# Fitting a minibinder to a HEAT repeat protein

How do you grip a surface that mixes oily side chains with charged ones? This mostly helical site on a HEAT repeat domain-containing protein from Euryarchaeota presents tryptophan, tyrosine and methionine alongside lysine, arginine and glutamate. Covering nonpolar groups is generally favourable, but taking water away from a charge has a cost.

Target sequence: MKKKRSEMDEVTLILWDLKCDDWTVRQNAVSRIGRITDSAVLADLISRIHSEKWYVREMVAAGIRSITDSGLSEPLKAGLTATDACIRNACARALGIMRCRTAEDLLKRAAEDPDSRVSRTARTSLELIHNGGPR

Starting minibinder, 88 residues: QKKTKKQKKKIAKLLKKEAKKVDPDFYIEEVFADNDDDSVIFLLEINYKGKFLIFLLKFPSDVEVKDILKALRKLLKEVKKEVDEEEQ

Folding the sequences together gives this model.
Amino acid sequence: MKKKRSEMDEVTLILWDLKCDDWTVRQNAVSRIGRITDSAVLADLISRIHSEKWYVREMVAAGIRSITDSGLSEPLKAGLTATDACIRNACARALGIMRCRTAEDLLKRAAEDPDSRVSRTARTSLELIHNGGPR
Amino acid sequence: QKKTKKQKKKIAKLLKKEAKKVDPDFYIEEVFADNDDDSVIFLLEINYKGKFLIFLLKFPSDVEVKDILKALRKLLKEVKKEVDEEEQ
């Protein structure tokens, strides 16, 4: 189906560009995920990603790992219980980097995640929250 | 003729070595590999001169390893040219 880019919502456009053959277009889409400023956009992306191919999910996870905007903490917290381990891992990483203390209980649960990358990342993120910067 | 998990892991190690042959500053941080219908897909997370780069390589499931490595070399030579020109 051929759609005009001007008719696509932001999440649809990101996912479409991630499936492009041109590596620079894919790279730009990954970067756009890291620069999302609207919580509703990130929540929508996370909610829609399970229906995508595994490599699209991994590219989205890579973009999420670069998020530093603390205004996005709520959709990232929701992503800690996403179906896909790569999404849970990326959200756990981002929450630790931004030192989101309100995610502490959720990260404690993620530290018991059956996926070893998720559990390891969650433990590292808890350390960042507990030991990061002056209190 | 899908690639086995063991074969995909072996190929991932070879991809890491091949990237270094193109330029020692190529560092593959992660290789994700799995089947997709009649294809095998490799997703590469690469650091090169401080840039985080993501690449997707798609092949028929019966692809020979030598052709995977050749495709990586071709891609990374193009990437090297692009990134090195930006540094000037």

The structures and binding effects described here come from prediction, not measurement. Each variant is built from the incumbent, the best design so far, and compared with it. Target residues are always marked as such; all others belong to the binder.

## I41V and E82Q

Q: Does the I41V/E82Q variant hold on to the target more tightly?

A: Seemingly yes, in the prediction, and it becomes the incumbent. On strand 2, the smaller V41 still rests against target W54 and Y55. On helix 2, Q82 reaches target W23, whereas E82 has no steady partner. D36 also gains a hydrogen bond to target Y55. A neutral amide may suit the tryptophan better than a charge does, but neither swap is tested alone.

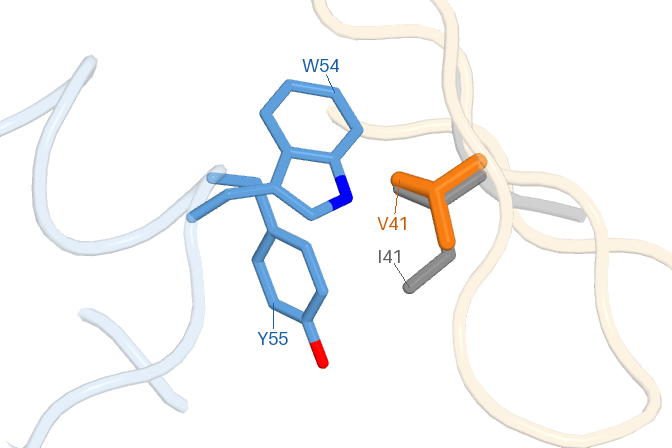
I41V beside target W54 and Y55, with the old side chain gray, the new one orange and target residues blue. Each close-up shows one of several predicted models, with close polar atoms joined by dashes; the text follows the consensus of the predictions, so the two can differ.

## F32H and I54S

Q: How would F32H with I54S change the interaction?

A: It would weaken it greatly, by prediction. On strand 1, H32 keeps phenylalanine's contacts with target W54 and E58. On strand 3, S54 retains the backbone hydrogen bond to target Q27 but loses isoleucine's contacts with target V30 and M59. A small hydroxyl side chain probably suits that oily patch poorly, though histidine may share the blame.

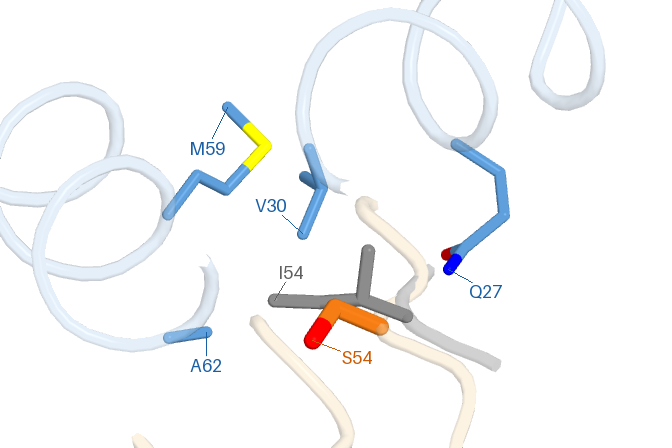
I54S with target Q27, V30, M59 and A62.

## A33K and L53Y

Q: Is complex formation favoured or disfavoured by A33K and L53Y?

A: Neither; predicted binding is about the same, so the incumbent stays. Position 33, on strand 1, only grazes target W54 with either side chain. On strand 3, L53 brushes target Q27, while Y53 lies against target W23. Elsewhere, L56 meets target R26 and E78 hydrogen-bonds to target W23, but N35 loses its backbone hydrogen bond to target W54. Gains and losses may cancel.

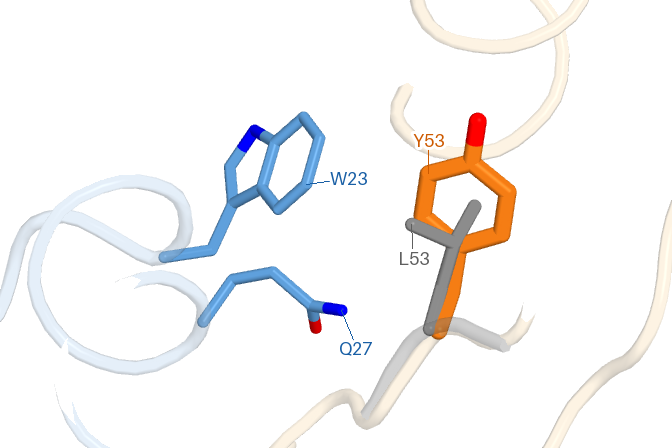
L53Y with target W23 and Q27.

## E45Y and I54K

Q: Can the E45Y/I54K variant out-bind the incumbent?

A: No, it is predicted to fall far short. The binder cannot be placed reliably, so its new contacts are unknown. In the incumbent, E45 on strand 2 forms a salt bridge with target R65, and I54 covers target V30 and M59. Removing a charge pair while putting a charge at a nonpolar patch is a plausible cause.

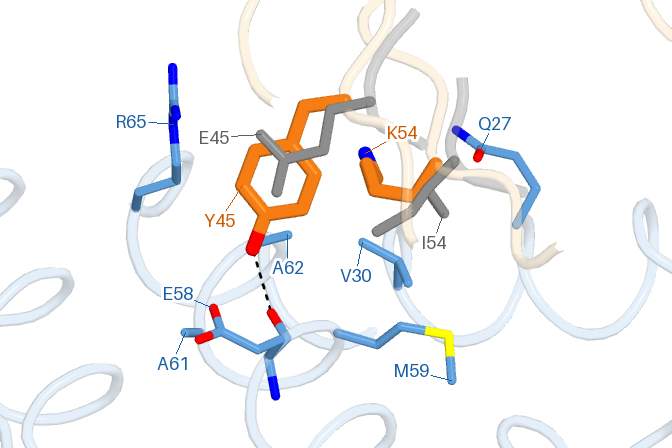
I54K and E45Y with target residues including V30, M59 and R65.

## F32L and D36N

Q: Is the effect of F32L and D36N on affinity positive, negative or null?

A: Negative, as computed. L32 still touches target W54 and E58. On strand 1, D36 has a salt bridge to target K53 and a hydrogen bond to target Y55, whereas neutral N36 merely skims that lysine. N35 loses its backbone bond, and L43 shifts from target E58 and M59 to target Y55. The missing carboxylate seems the likelier cause.

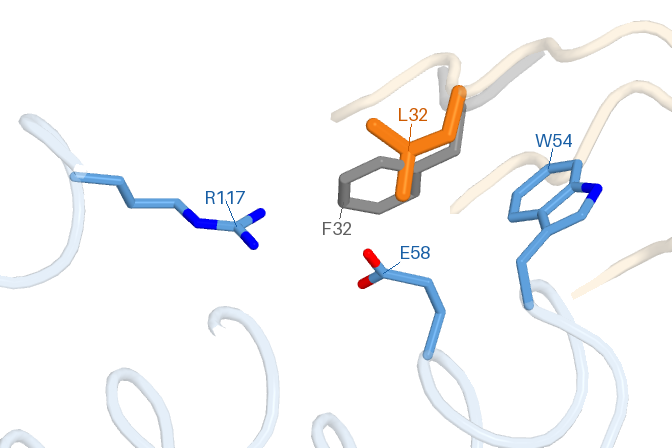
F32L with target W54, E58 and R117.

## F32W and F55Y

Q: Can you tell whether F32W with F55Y improves or worsens binding?

A: It worsens predicted binding sharply. W32 keeps contact with target W54 but loses target E58. On strand 3, Y55 sits against target W23, as F55 does. Larger rings bearing polar groups may fit poorly, but these modest contact changes do not explain so large a drop.

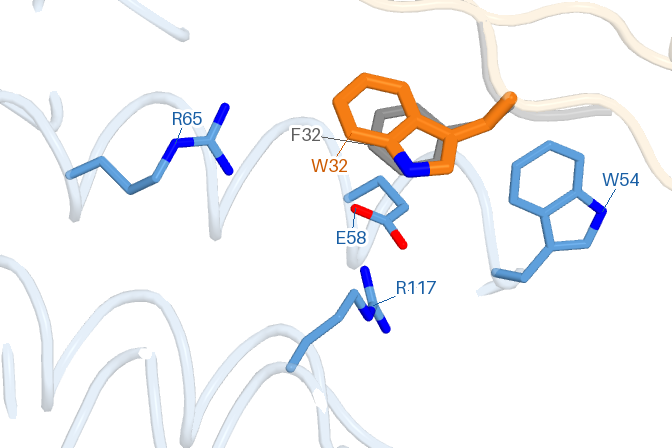
F32W with target W54, E58, R65 and R117.

## D36F and E45I

Q: Does the D36F/E45I variant grip the target more firmly?

A: Seemingly not; its modelled grip loosens greatly. F36 leans on target K53 without aspartate's salt bridge or its hydrogen bond to target Y55. I45 hardly reaches target A62 and R65, and cannot pair with the arginine as glutamate does. N35 again loses its backbone bond. Hydrophobic bulk appears a poor substitute for complementary charge.

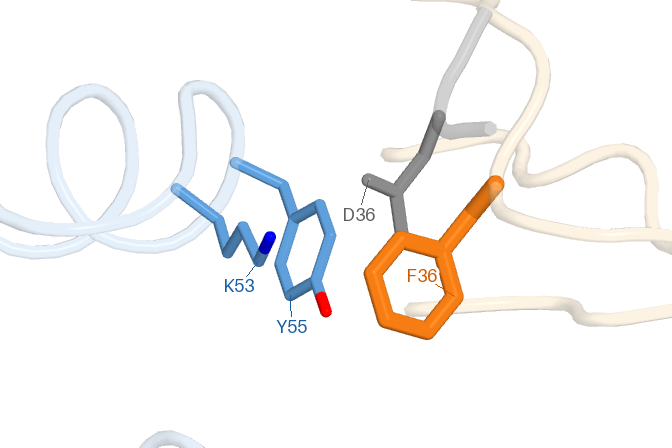
D36F with target K53 and Y55.

## I54V and L56P

Q: How would I54V and L56P alter the interaction?

A: They likely wouldn't change it, according to the prediction. V54 keeps the backbone bond to target Q27 but withdraws from target V30 and M59. Further along strand 3, P56 trades leucine's contact with target Y55 for target R26 and M59. Position 54 stays nonpolar and proline takes over at the methionine, which may explain the tolerance. Neither swap is kept.

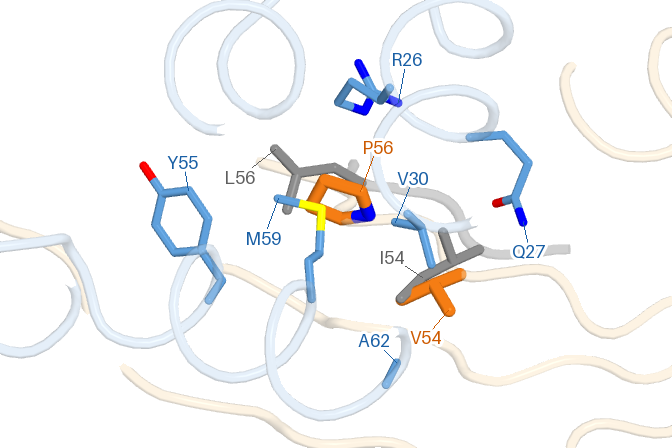
I54V and L56P with target residues including R26, V30, Y55 and M59.

## E45N and V79I

Q: Do E45N and V79I favour or disfavour complex formation?

A: They are predicted to disfavour it strongly. N45 gives up the salt bridge to target R65 and scarcely touches it. On helix 2, I79 meets target W23 just as valine does. Every replacement of E45 so far accompanies a large loss, which implicates its charge, although each comes with another swap.

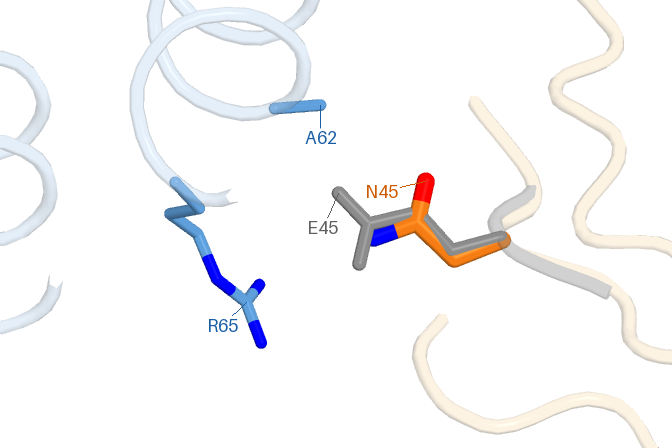
E45N with target A62 and R65.

## F32K and Y48F

Q: Can the F32K/Y48F variant bind better than the incumbent?

A: No, it ties in the prediction and is set aside. K32 preserves the contacts with target W54 and E58, presumably through its long hydrocarbon stem. It adds a salt bridge to target E58 but also nears the positive target R65, so attraction and repulsion may offset each other. Position 48, on strand 2, has no lasting target contact either way.

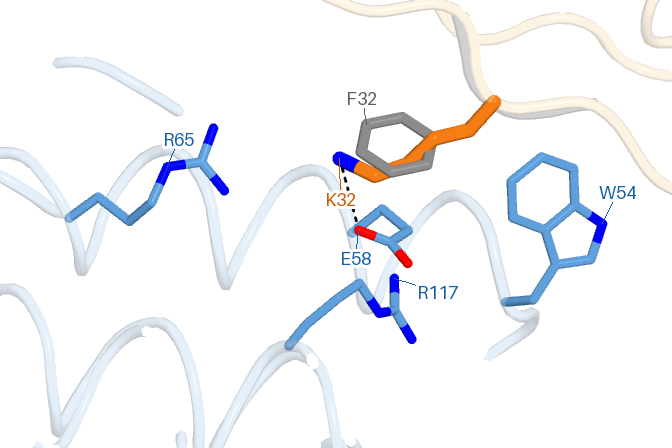
F32K with target W54, E58, R65 and R117.

## F55R and L56Q

Q: Do F55R and L56Q have a positive, negative or null effect on affinity?

A: The expected effect is negative. R55 stays against target W23 and adds a hydrogen bond to target Q27, while Q56 keeps leucine's contact with target Y55. However, V79 loses touch with target W23. The new bond may not repay the cost of stripping water from these polar side chains.

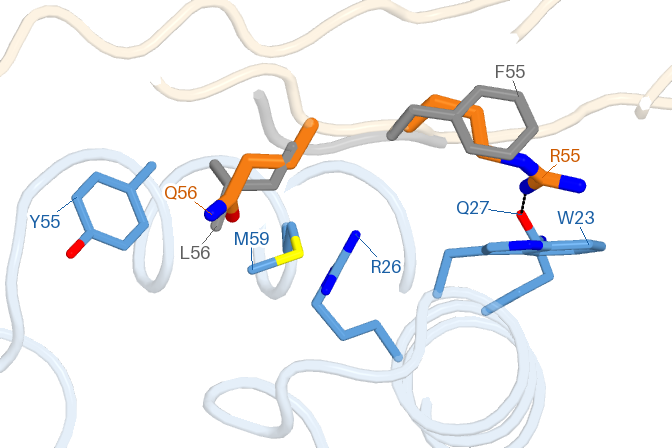
L56Q and F55R with target residues including W23, Q27 and Y55.

## I46V and D84K

Q: Does I46V with D84K improve or worsen binding?

A: It improves predicted binding, and this variant becomes the incumbent, with I41V and E82Q retained. Neither position 46 on strand 2 nor position 84 on helix 2 touches the target steadily, before or after. The contacts do not explain the gain; an effect on the binder's fold or overall charge is possible.

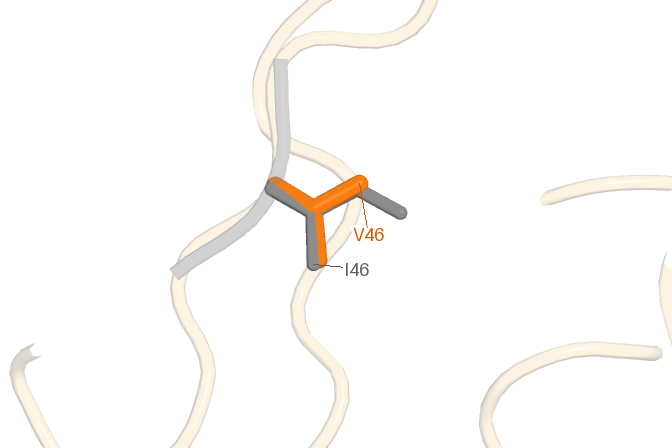
I46V, with no target residue near enough to be drawn.

## F32L and F55L

Q: Does the F32L/F55L variant hold the target more tightly?

A: Seemingly not; its computed grip stays similar, and the incumbent stands. The leucines keep the phenylalanines' partners: target W54 and E58 for L32, and target W23 for L55. Q82 settles against target W23, and L43 again moves from target E58 and M59 to target Y55. Aromatic rings appear dispensable here, which strengthens the suspicion that D36N drives the F32L/D36N loss.

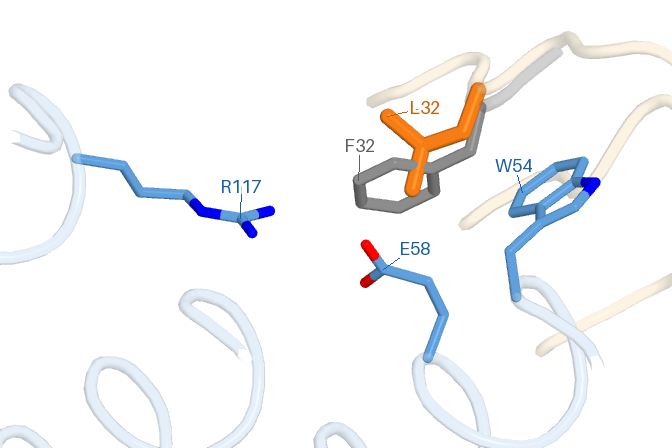
F32L with target W54, E58 and R117.

## K49R and D62S

Q: What would K49R and D62S do to the interaction?

A: Likely nothing much, as modelled, so neither is carried forward. Both positions lie in loops and lack stable target contacts in either form. K49R conserves a positive charge and D62S removes a negative one, apparently with little consequence for the interface.

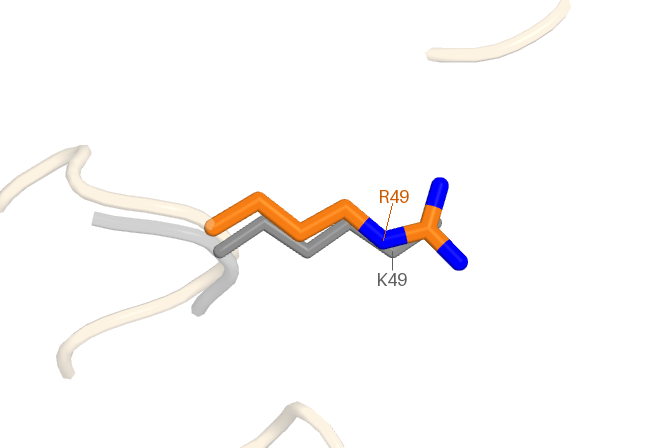
K49R, with no target residue near enough to be drawn.

## F32Y and F55K

Q: Is complex formation favoured or disfavoured by F32Y and F55K?

A: Heavily disfavoured, in the prediction. Yet Y32 still meets target W54 and E58, K55 still meets target W23, and Q82 gains contact with target W23 too. The contacts alone give no explanation. Tyrosine, arginine and lysine at position 55 all accompany losses, suggesting that polarity is unwelcome there, though Y32 may contribute.

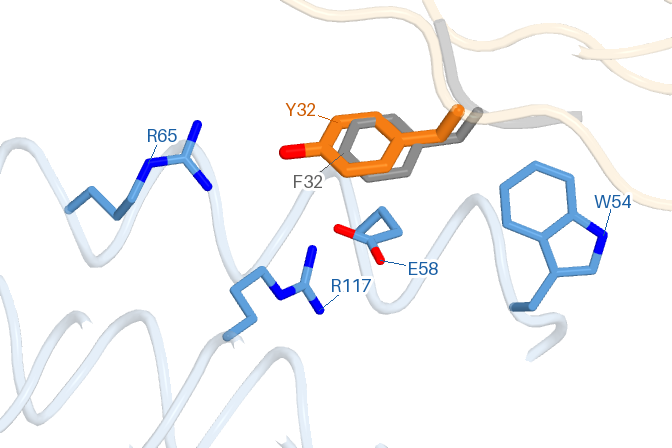
F32Y with target W54, E58, R65 and R117.

## F55L and Q82K

Q: Can the F55L/Q82K variant out-bind the incumbent?

A: No, the prediction is a tie. L55 maintains the contact with target W23. In this incumbent Q82 only brushes target W23 and T24, whereas K82 lies against the tryptophan, and I54 gains contact with target A62. Leucine again seems adequate at position 55, and the added contacts bring no evident benefit.

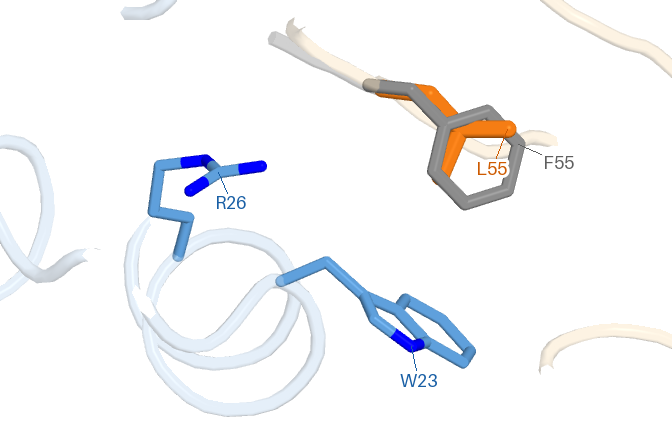
F55L with target W23 and R26.

## The final design

The best design carries I41V, E82Q, I46V and D84K. It is predicted to bind better than the start, and its interface is modelled with confidence.

Final sequence: QKKTKKQKKKIAKLLKKEAKKVDPDFYIEEVFADNDDDSVVFLLEVNYKGKFLIFLLKFPSDVEVKDILKALRKLLKEVKKQVKEEEQ

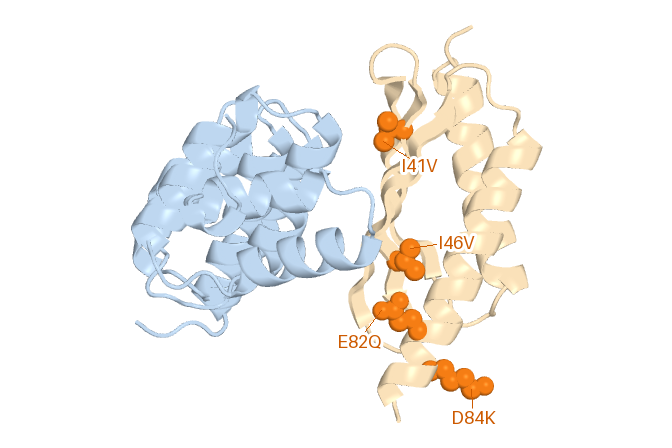
The whole final complex, with the target pale blue, the binder pale orange and side chains that differ from the start as orange spheres.

## What this target wants

Because the swaps come in pairs, preferences at single positions remain inferences.

The predictions favour a nonpolar sheet face. F32, V41, L43 and L56 together cover target W54, Y55 and M59, while F55, L75 and V79 gather around target W23. F52 and I54 touch target A62 and M59 respectively, and make backbone hydrogen bonds to target Q27, as N35 does to target W54.

They also favour acidic partners for the target's positive charges: E45 for target R65, and D36, supported by D37, for target K53.

There is some latitude. Valine serves at 41, leucine or lysine appears tolerable at 32, leucine at 55, and valine at 54 alongside P56. The predictions argue against removing the carboxylates at 36 and 45 or putting polar side chains at 54 and 55, and they give no support to histidine, tyrosine or tryptophan at 32.